# Shaping an antibody against an ABM domain protein

An arginine juts from a helix of our target, an ABM domain-containing protein from Pseudomonadaceae. Beside it lies a hydrophobic strip of methionine, alanine and leucine, bordered by more charged residues. The binder is an antibody Fv, whose residues are labelled heavy or light and numbered sequentially along each chain.

Target: MYGFILHAHTRPEMADAFERLFRAYVEPSRAEEGCIEYHMLRDREDSTLFIFFEVWQSKEHLAAHSALPHMREFHERRMEYLRRDFEIREIEMLSPAA

Starting design: VH: QVQLVQSGAEVKKPGASVKVSCKASGYSLLVGLVNWVRQAPGQGLEWMGDIILTIGDAQYDKKFQGRVTMTRDTSISTAYMELSRLRSDDTAVYYCARPGSEDSGSWNGVVWGQGTTVTVSS VL: DIQMTQSPSFLSASVGDRVTITCRASQGIRKDLAWYQQKPEKAPKRLIYAADDLISGVPSRFSGSGSGTEFTLTISSLQPEDFATYYCQQEYSNHLTFGQGTKLEIK

In silico complex, binder last:
């Protein structure tokens, strides 16, 4: 299994647009082969901060996700939404998925 | 040179519809967000709504809900705003605008279209 | 919804004057505020973002300040090309809201 926490620090004027964009991607991502956990969160104190908690069956499954046309397009243009690049922290699942 | 080029001036009768286009030039792909803002003669700026270009998701100010539709065609880098059931107080200059990006050369700026004058008169 | 109120709505001043325009938000918006200049028959031009950060190429006589609910645009020494209408805009929420504008005219 391969898991991580990702922090997306959005530009204030793009925060709501970022949420609208990724709300459209949550269900398709959860339906992808090898997606175990996919959660999009918005910080209660800093409304420009989004947090993704993701767990994939393997790094290869994550690579296939990242290669999807809409994900490649987003990654190429991500700084239109972000005020700085992603911060990623790899994690280990210590409790079972619910 | 990154520009938003809008369609030309329109004269409409009350009850008609108008569709304004906004084409990006100097970009290979229109990604992100386009806002629509209007300004009646002698009045201030009024935000009408926006559209997320990648997915076509639009939101509208309550004043225009039910009369406005915002769409896009990413294959030709063009956004559209259609306003229906026009009345005389819809006479205004209609602008498209987007946040700046690295492609636009002004990340923190705004790229505006030149404006489209819509006149509604009987 | 967030309402933006500018003060004054109308201002008459001379070249060389120091001019101050204020903008008040109906709720806290942190520093998510922009200032725009608009000349007749032209699209607006963004001058300042994040309350106090100048857009590249904007003259240094323009400055912004404030956070929360109170914001100020200052022109330290008014020039002939500065006679225009000025708008604040909040960028905190998804319903972008402009102030009603401040028309700055030559005295």
């Amino acid at each position: 299994m391969y898991g991580f926490i990702l922090h997306a620090h959005t530009r204030p004027e793009m925060a709501d647009a970022f949420e609208r964009l990724f709300r459209a991607y949550v269900e398709p991502s959860r339906a992808e082969e090898g997606c175990i956990e996919y959660h999009m969160l918005r910080d209660r104190e800093d409304s420009t901060l989004f947090i993704f908690f993701e767990v994939w069956q393997s790094k290869e499954h994550l690579a296939a996700h990242s290669a999807l046309p809409h994900m490649r397009e987003f990654h190429e243009r991500r700084m239109e939404y972000l005020r700085r690049d992603f911060e990623i922290r790899e994690i280990e699942m210590l409790s079972p998925a619910a | 040179q990154v520009q938003l080029v809008q369609s030309g001036a329109e004269v409409k009768k009350p009850g008609a519809s108008v569709k304004v286009s906004c084409k990006a030039s100097g970009y290979s792909l229109l990604v992100g967000l386009v806002n629509w803002v209007r300004q009646a003669p002698g009045q201030g700026l009024e935000w009408m709504g926006d559209i997320i270009l990648t997915i076509g998701d639009a939101q509208y100010d309550k004043k225009f809900q039910g009369r406005v539709t915002m769409t896009r065609d990413t294959s030709i880098s063009t956004a559209y705003m259609e306003l229906s059931r026009l009345r005389s107080d819809d006479t205004a200059v209609y602008y498209c605008a987007r946040p700046g990006s690295e492609d636009s050369g002004s990340w923190n700026g705004v790229v505006w279209g030149q404006g489209t004058t819509v006149t509604v008169s009987s | 919804d967030i309402q933006m109120t500018q003060s004054p709505s109308f201002l008459s001043a001379s070249v060389g004057d120091r001019v101050t325009i204020t903008c008040r938000a109906s709720q806290g918006i942190r520093k998510d505020l922009a200032w725009y200049q608009q000349k007749p028959e032209k699209a607006p031009k963004r001058l300042i973002y994040a309350a106090d950060d100048l857009i590249s190429g904007v003259p240094s006589r323009f400055s912004g300040s404030g956070s929360g609910t109170e914001f100020t645009l200052t022109i330290s020494s008014l020039q002939p090309e500065d006679f225009a209408t000025y708008y604040c805009q909040q960028e905190y929420s998804n319903h972008l809201t402009f102030g009603q504008g401040t028309k700055l005219e030559i005295k």

All structures and binding outcomes here come from computation, and none has been measured.

## Round 1: heavy L33Y

How would heavy L33Y change the interaction with the target?

Result: It is predicted to weaken it greatly. This CDR-H1 leucine rests against target M14, and with tyrosine no reliable pose emerges. The larger, more polar ring probably fits poorly against the hydrophobic strip.

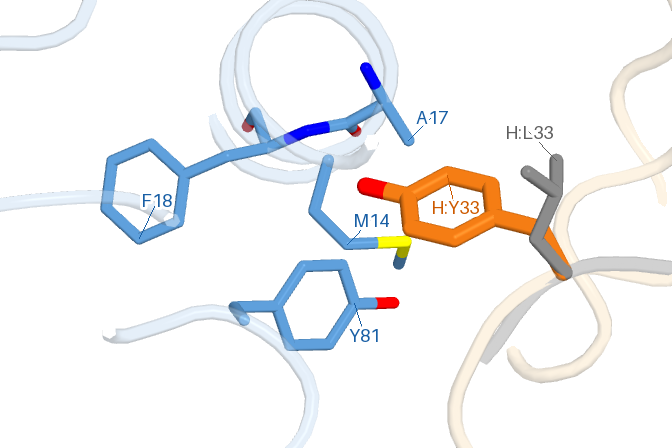
Heavy L33Y overlaid on the earlier pose, with the old side chain gray, the new one orange, and target M14, A17, F18 and Y81 blue. Here and below, any dashes link polar atoms that lie close in one sampled model; only those that persist from model to model count as bonds in the text.

## Round 2: heavy V31I

Would heavy V31I leave the antibody binding any differently from the running best?

Result: Yes, far more weakly, by prediction. The CDR-H1 valine sits against target E73 and R77. Isoleucine adds just one carbon, yet the complex becomes uncertain, suggesting there is little spare room.

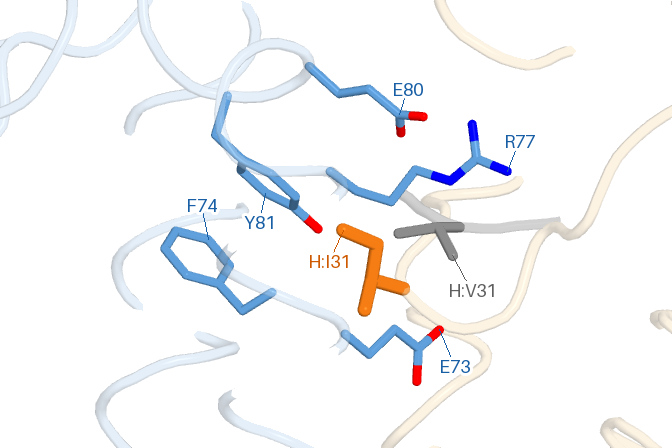
Heavy V31I with target E73, F74, R77, E80 and Y81.

## Round 3: heavy L30T

Does heavy L30T compromise binding relative to the running best?

Result: No, it is a predicted improvement and is carried forward. Leucine makes no steady target contact, whereas threonine hydrogen-bonds to target R77. Backbone hydrogen bonds also appear from heavy S28 to target R77 and from heavy G32 to target Y81, so the small polar residue may help CDR-H1 settle against the helix.

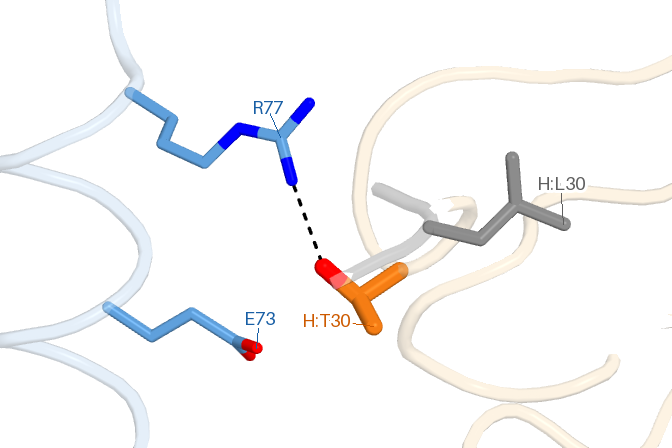
Heavy L30T with target E73 and R77.

## Round 4: heavy P99W

Should we expect heavy P99W to leave binding intact, or change it?

Result: Expect a large change for the worse. The CDR-H3 proline nestles against target E13 and M14, while the tryptophan variant has no dependable pose. Added bulk, lost loop rigidity or both could be responsible.

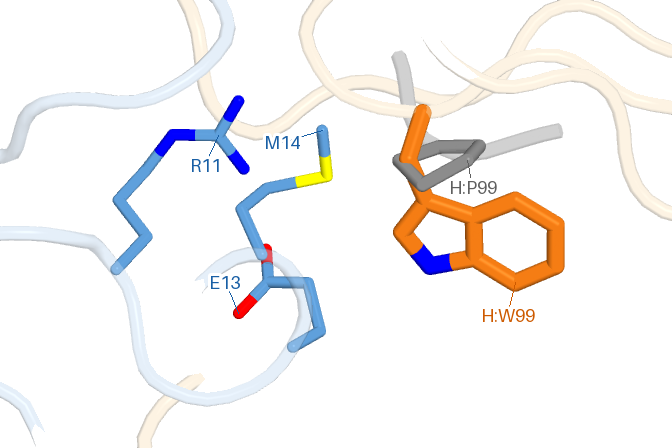
Heavy P99W with target R11, E13 and M14.

## Round 5: heavy T54P

What consequence does heavy T54P have for binding?

Result: Predicted binding becomes stronger, and the substitution joins the running best. Both residues touch target L21 from CDR-H2, and elsewhere light E91 gains contact with target E13. Proline's nonpolar ring may suit the leucine better, or it may hold the loop in a useful shape.

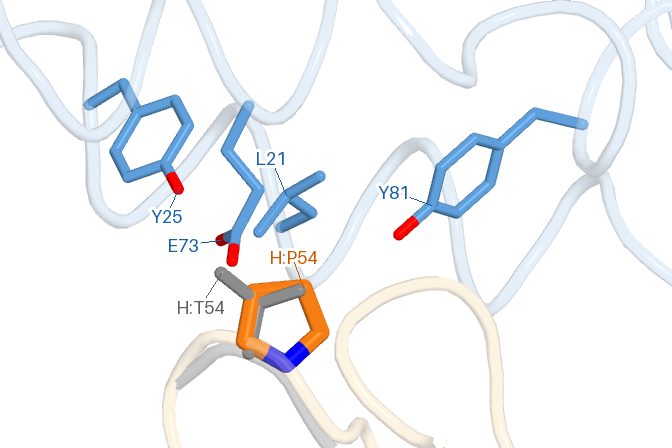
Heavy T54P with target L21, Y25, E73 and Y81.

## Round 6: heavy D50L

How would heavy D50L change the interaction?

Result: It would weaken it sharply, according to the prediction. This CDR-H2 aspartate forms a salt bridge with target R20, the arginine beside the hydrophobic strip. Leucine yields no convincing pose, probably because it offers a similar shape without the complementary charge.

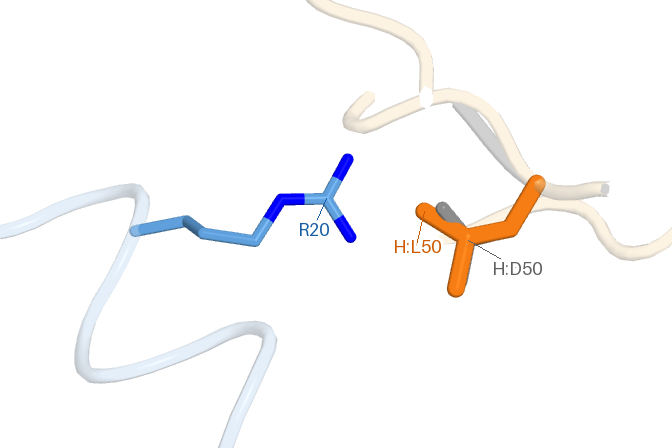
Heavy D50L overlaid on the earlier pose, with target R20.

## Round 7: heavy R98N

Would heavy R98N make the antibody bind any differently?

Result: Yes, modelled binding is much weaker. The CDR-H3 arginine lies near the like charge of target R77, but also forms a salt bridge with target E80. Short, neutral asparagine leaves the pose unresolved, suggesting that the bridge, or arginine's support of the loop, outweighs the repulsion.

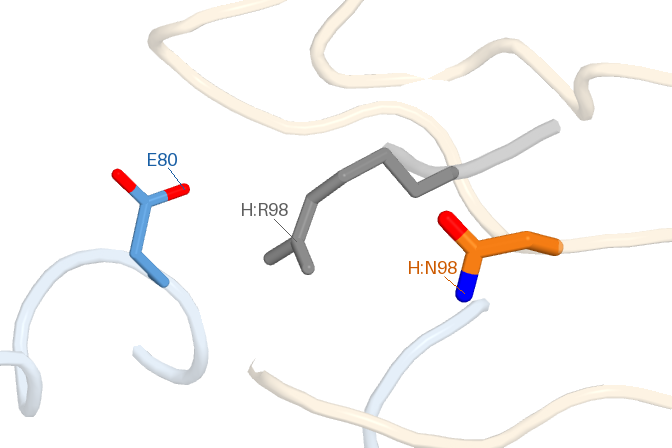
Heavy R98N with target E80.

## Round 8: heavy D50F

Does heavy D50F compromise binding?

Result: Yes, it is predicted to compromise it severely. Phenylalanine cannot replace the salt bridge to target R20, and no trustworthy pose appears. Aromatic rings can stack on arginine, but this result and the leucine result both point to a need for charge.

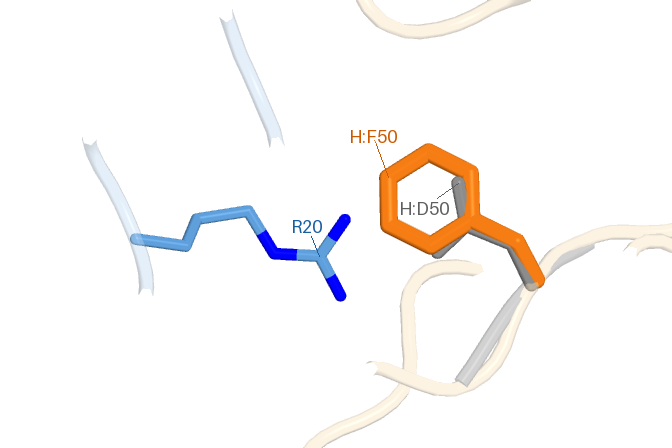
Heavy D50F overlaid on the earlier pose, with target R20.

## Round 9: heavy I52V

Should we expect heavy I52V to preserve binding, or change it?

Result: Expect a change for the better, so valine stays. It keeps isoleucine's contacts with target A17 and R20 and adds target L21, while heavy L33 now reaches target A17. Trimming one carbon seems to let CDR-H2 sit more snugly on the helix.

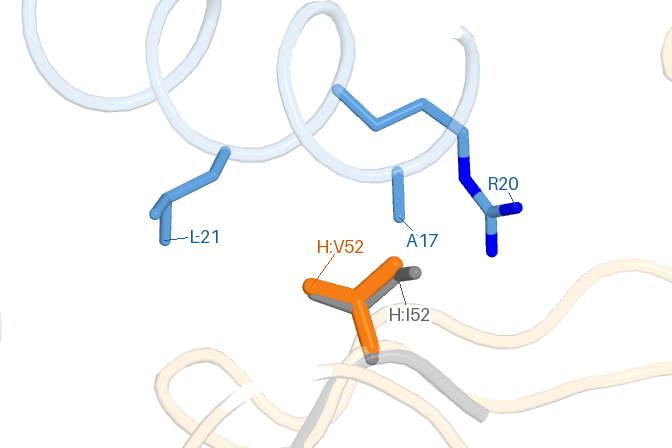
Heavy I52V with target A17, R20 and L21.

## Round 10: heavy V52W

What does heavy V52W do to binding?

Result: Computed binding becomes far weaker. The antibody adopts a different pose, with tryptophan against target S66 and H75 instead of A17, R20 and L21. The original site probably cannot accommodate so large a ring.

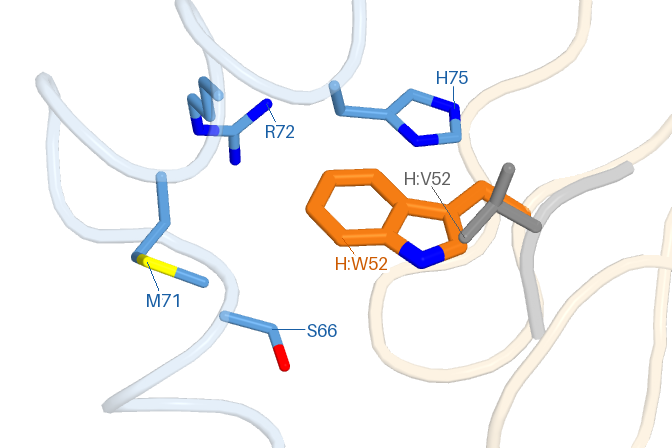
Heavy V52W with the old binder overlaid on the new pose, showing target S66, M71, R72 and H75.

## Round 11: heavy G32N

How would heavy G32N alter the interaction?

Result: It is predicted to weaken it. Glycine's backbone hydrogen bond to target Y81 gives way to an asparagine that touches target M14 and hydrogen-bonds to target E80. Heavy V31 picks up a backbone bond to target Y81, and heavy D103 gains a salt bridge with target R77. However, heavy S28 and T30 lose their hydrogen bonds to that arginine, which may cost more.

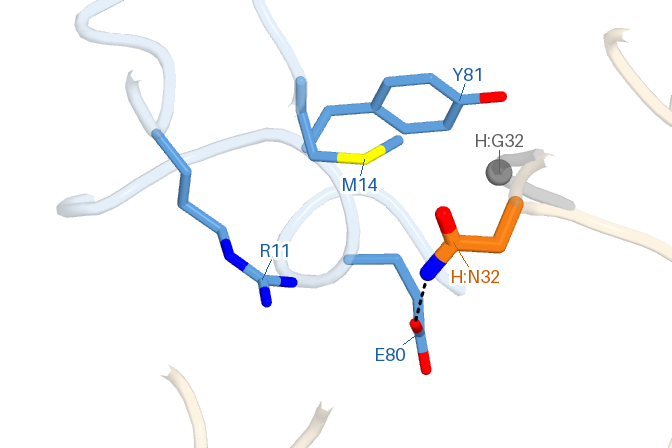
Heavy G32N with target R11, M14, E80 and Y81.

## Round 12: heavy G32W

Would the antibody bind any differently with heavy G32W?

Result: Yes, it is expected to bind more weakly. Tryptophan spreads across target E73, F74, R77, E80 and Y81 and makes hydrogen bonds of its own. Yet glycine's bond to target Y81 disappears, and heavy S28, T30 and V31 lose their hold on target R77. The new contacts apparently come at the expense of the loop's fit.

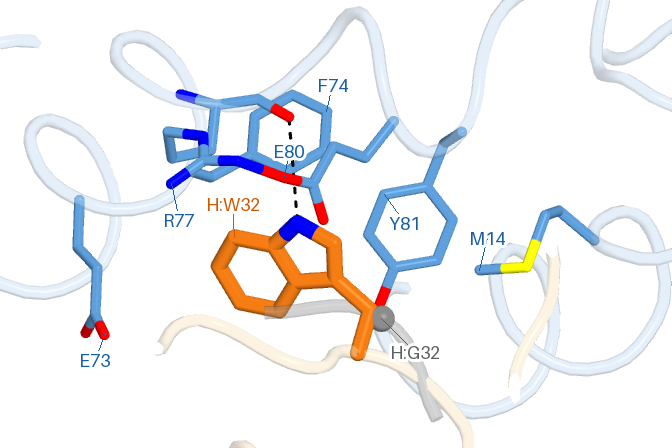
Heavy G32W with target M14, E73, F74, R77, E80 and Y81.

## Round 13: heavy G100Y

Does heavy G100Y compromise binding relative to the running best?

Result: Yes, predicted binding suffers. This CDR-H3 glycine makes a backbone hydrogen bond to target R11, which tyrosine only grazes. Heavy W107 gains target M79, but heavy P99 loses target E13 and heavy I55 loses target Y25. Glycine likely allows a closer backbone approach.

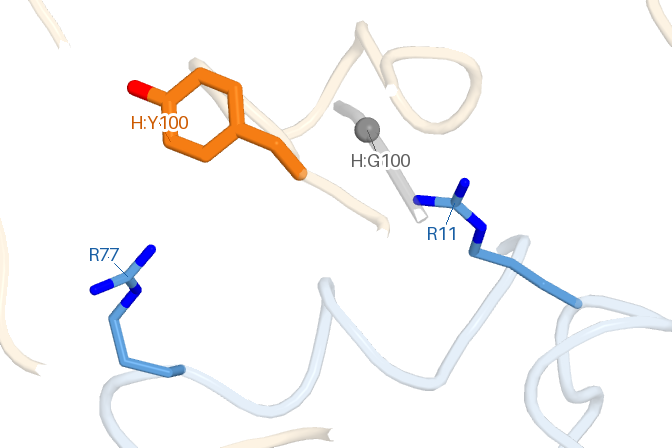
Heavy G100Y with target R11 and R77.

## Round 14: heavy P54V

Should we expect heavy P54V to leave binding intact, or change it?

Result: Expect a change for the worse. Valine still meets target L21, but heavy V31 slips off target Y81 and heavy I55 off target Y25. Since proline outranks both threonine and valine, its backbone constraint may matter more than hydrophobicity alone.

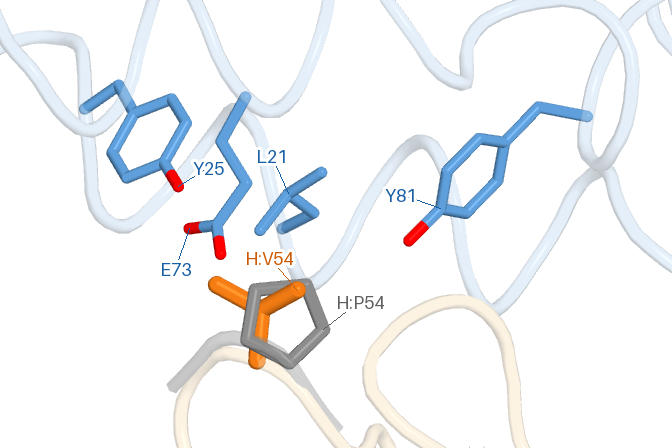
Heavy P54V with target L21, Y25, E73 and Y81.

## Round 15: heavy G32E

What consequence does heavy G32E have for binding?

Result: Modelled binding becomes weaker. Glutamate forms a salt bridge with target R77 but presses against negatively charged target E80. The backbone bond to target Y81 passes to heavy V31, which stops packing against that tyrosine. Repulsion may contribute, though asparagine and tryptophan also fall short, suggesting that the loop fits best without a side chain here.

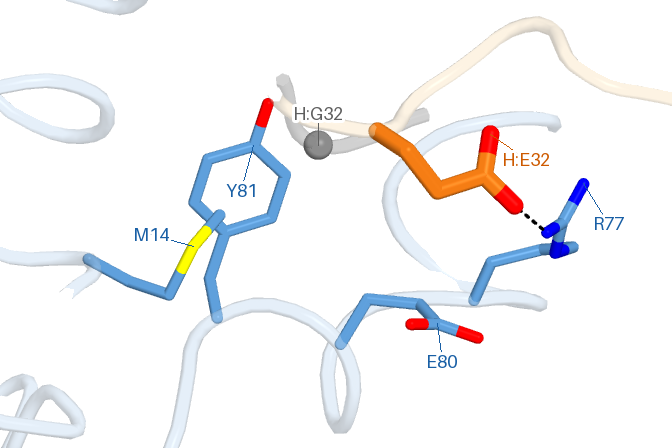
Heavy G32E with target M14, R77, E80 and Y81.

## Round 16: light E91I

How would light E91I change the interaction with the target?

Result: It is predicted to strengthen it, and the substitution is kept. The CDR-L3 glutamate only brushes target P12 and E13, whereas isoleucine packs against the latter. A neutral side chain can presumably approach this acidic residue without being repelled.

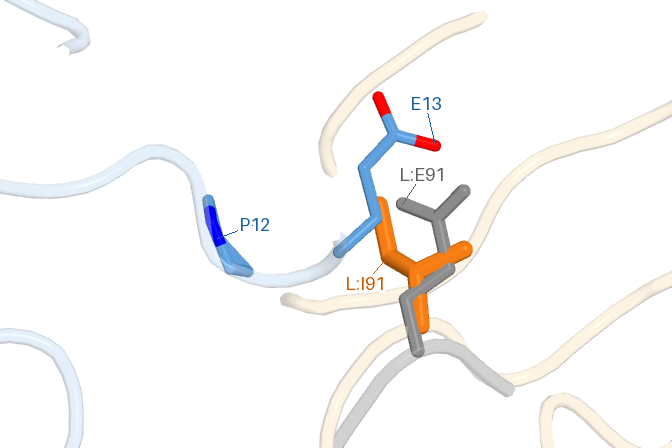
Light E91I with the old binder overlaid on the new pose, showing target P12 and E13.

## What this target wants

The best design overall combines heavy L30T/I52V/T54P with light E91I. Its interface is modelled with confidence, and its predicted binding is far better than that of the start.

Final design: VH: QVQLVQSGAEVKKPGASVKVSCKASGYSLTVGLVNWVRQAPGQGLEWMGDIVLPIGDAQYDKKFQGRVTMTRDTSISTAYMELSRLRSDDTAVYYCARPGSEDSGSWNGVVWGQGTTVTVSS VL: DIQMTQSPSFLSASVGDRVTITCRASQGIRKDLAWYQQKPEKAPKRLIYAADDLISGVPSRFSGSGSGTEFTLTISSLQPEDFATYYCQQIYSNHLTFGQGTKLEIK

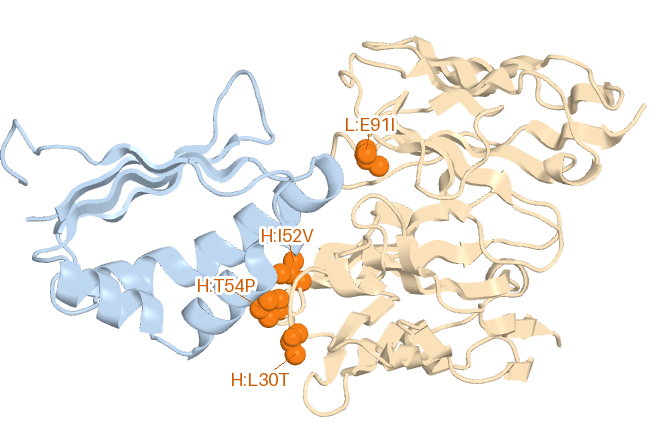
The final complex, with the target pale blue, the binder pale orange and side chains that differ from the start as orange spheres.

The predictions favor acidic partners for target R20, supplied by heavy D50 and D57. Along the strip of target M14, A17 and L21, they favor compact nonpolar residues: heavy L33, V52, P54 and P99.

Against target R77 and Y81, the preferred CDR-H1 has a small hydrogen-bonding side chain at heavy 30, valine at heavy 31 and glycine at heavy 32. Heavy G100 and W107 hold target R11 through backbone hydrogen bonds, and a nonpolar light 91 suits target E13. Arginine is favored over asparagine at heavy 98, although its salt bridge is absent from the final model.

The predictions argue against extra bulk at heavy 31, 33, 52 and 99, side chains at heavy 32 and 100, and hydrophobic replacements for heavy D50. They also caution against judging a side chain by its own new contacts without checking what its neighbors lose.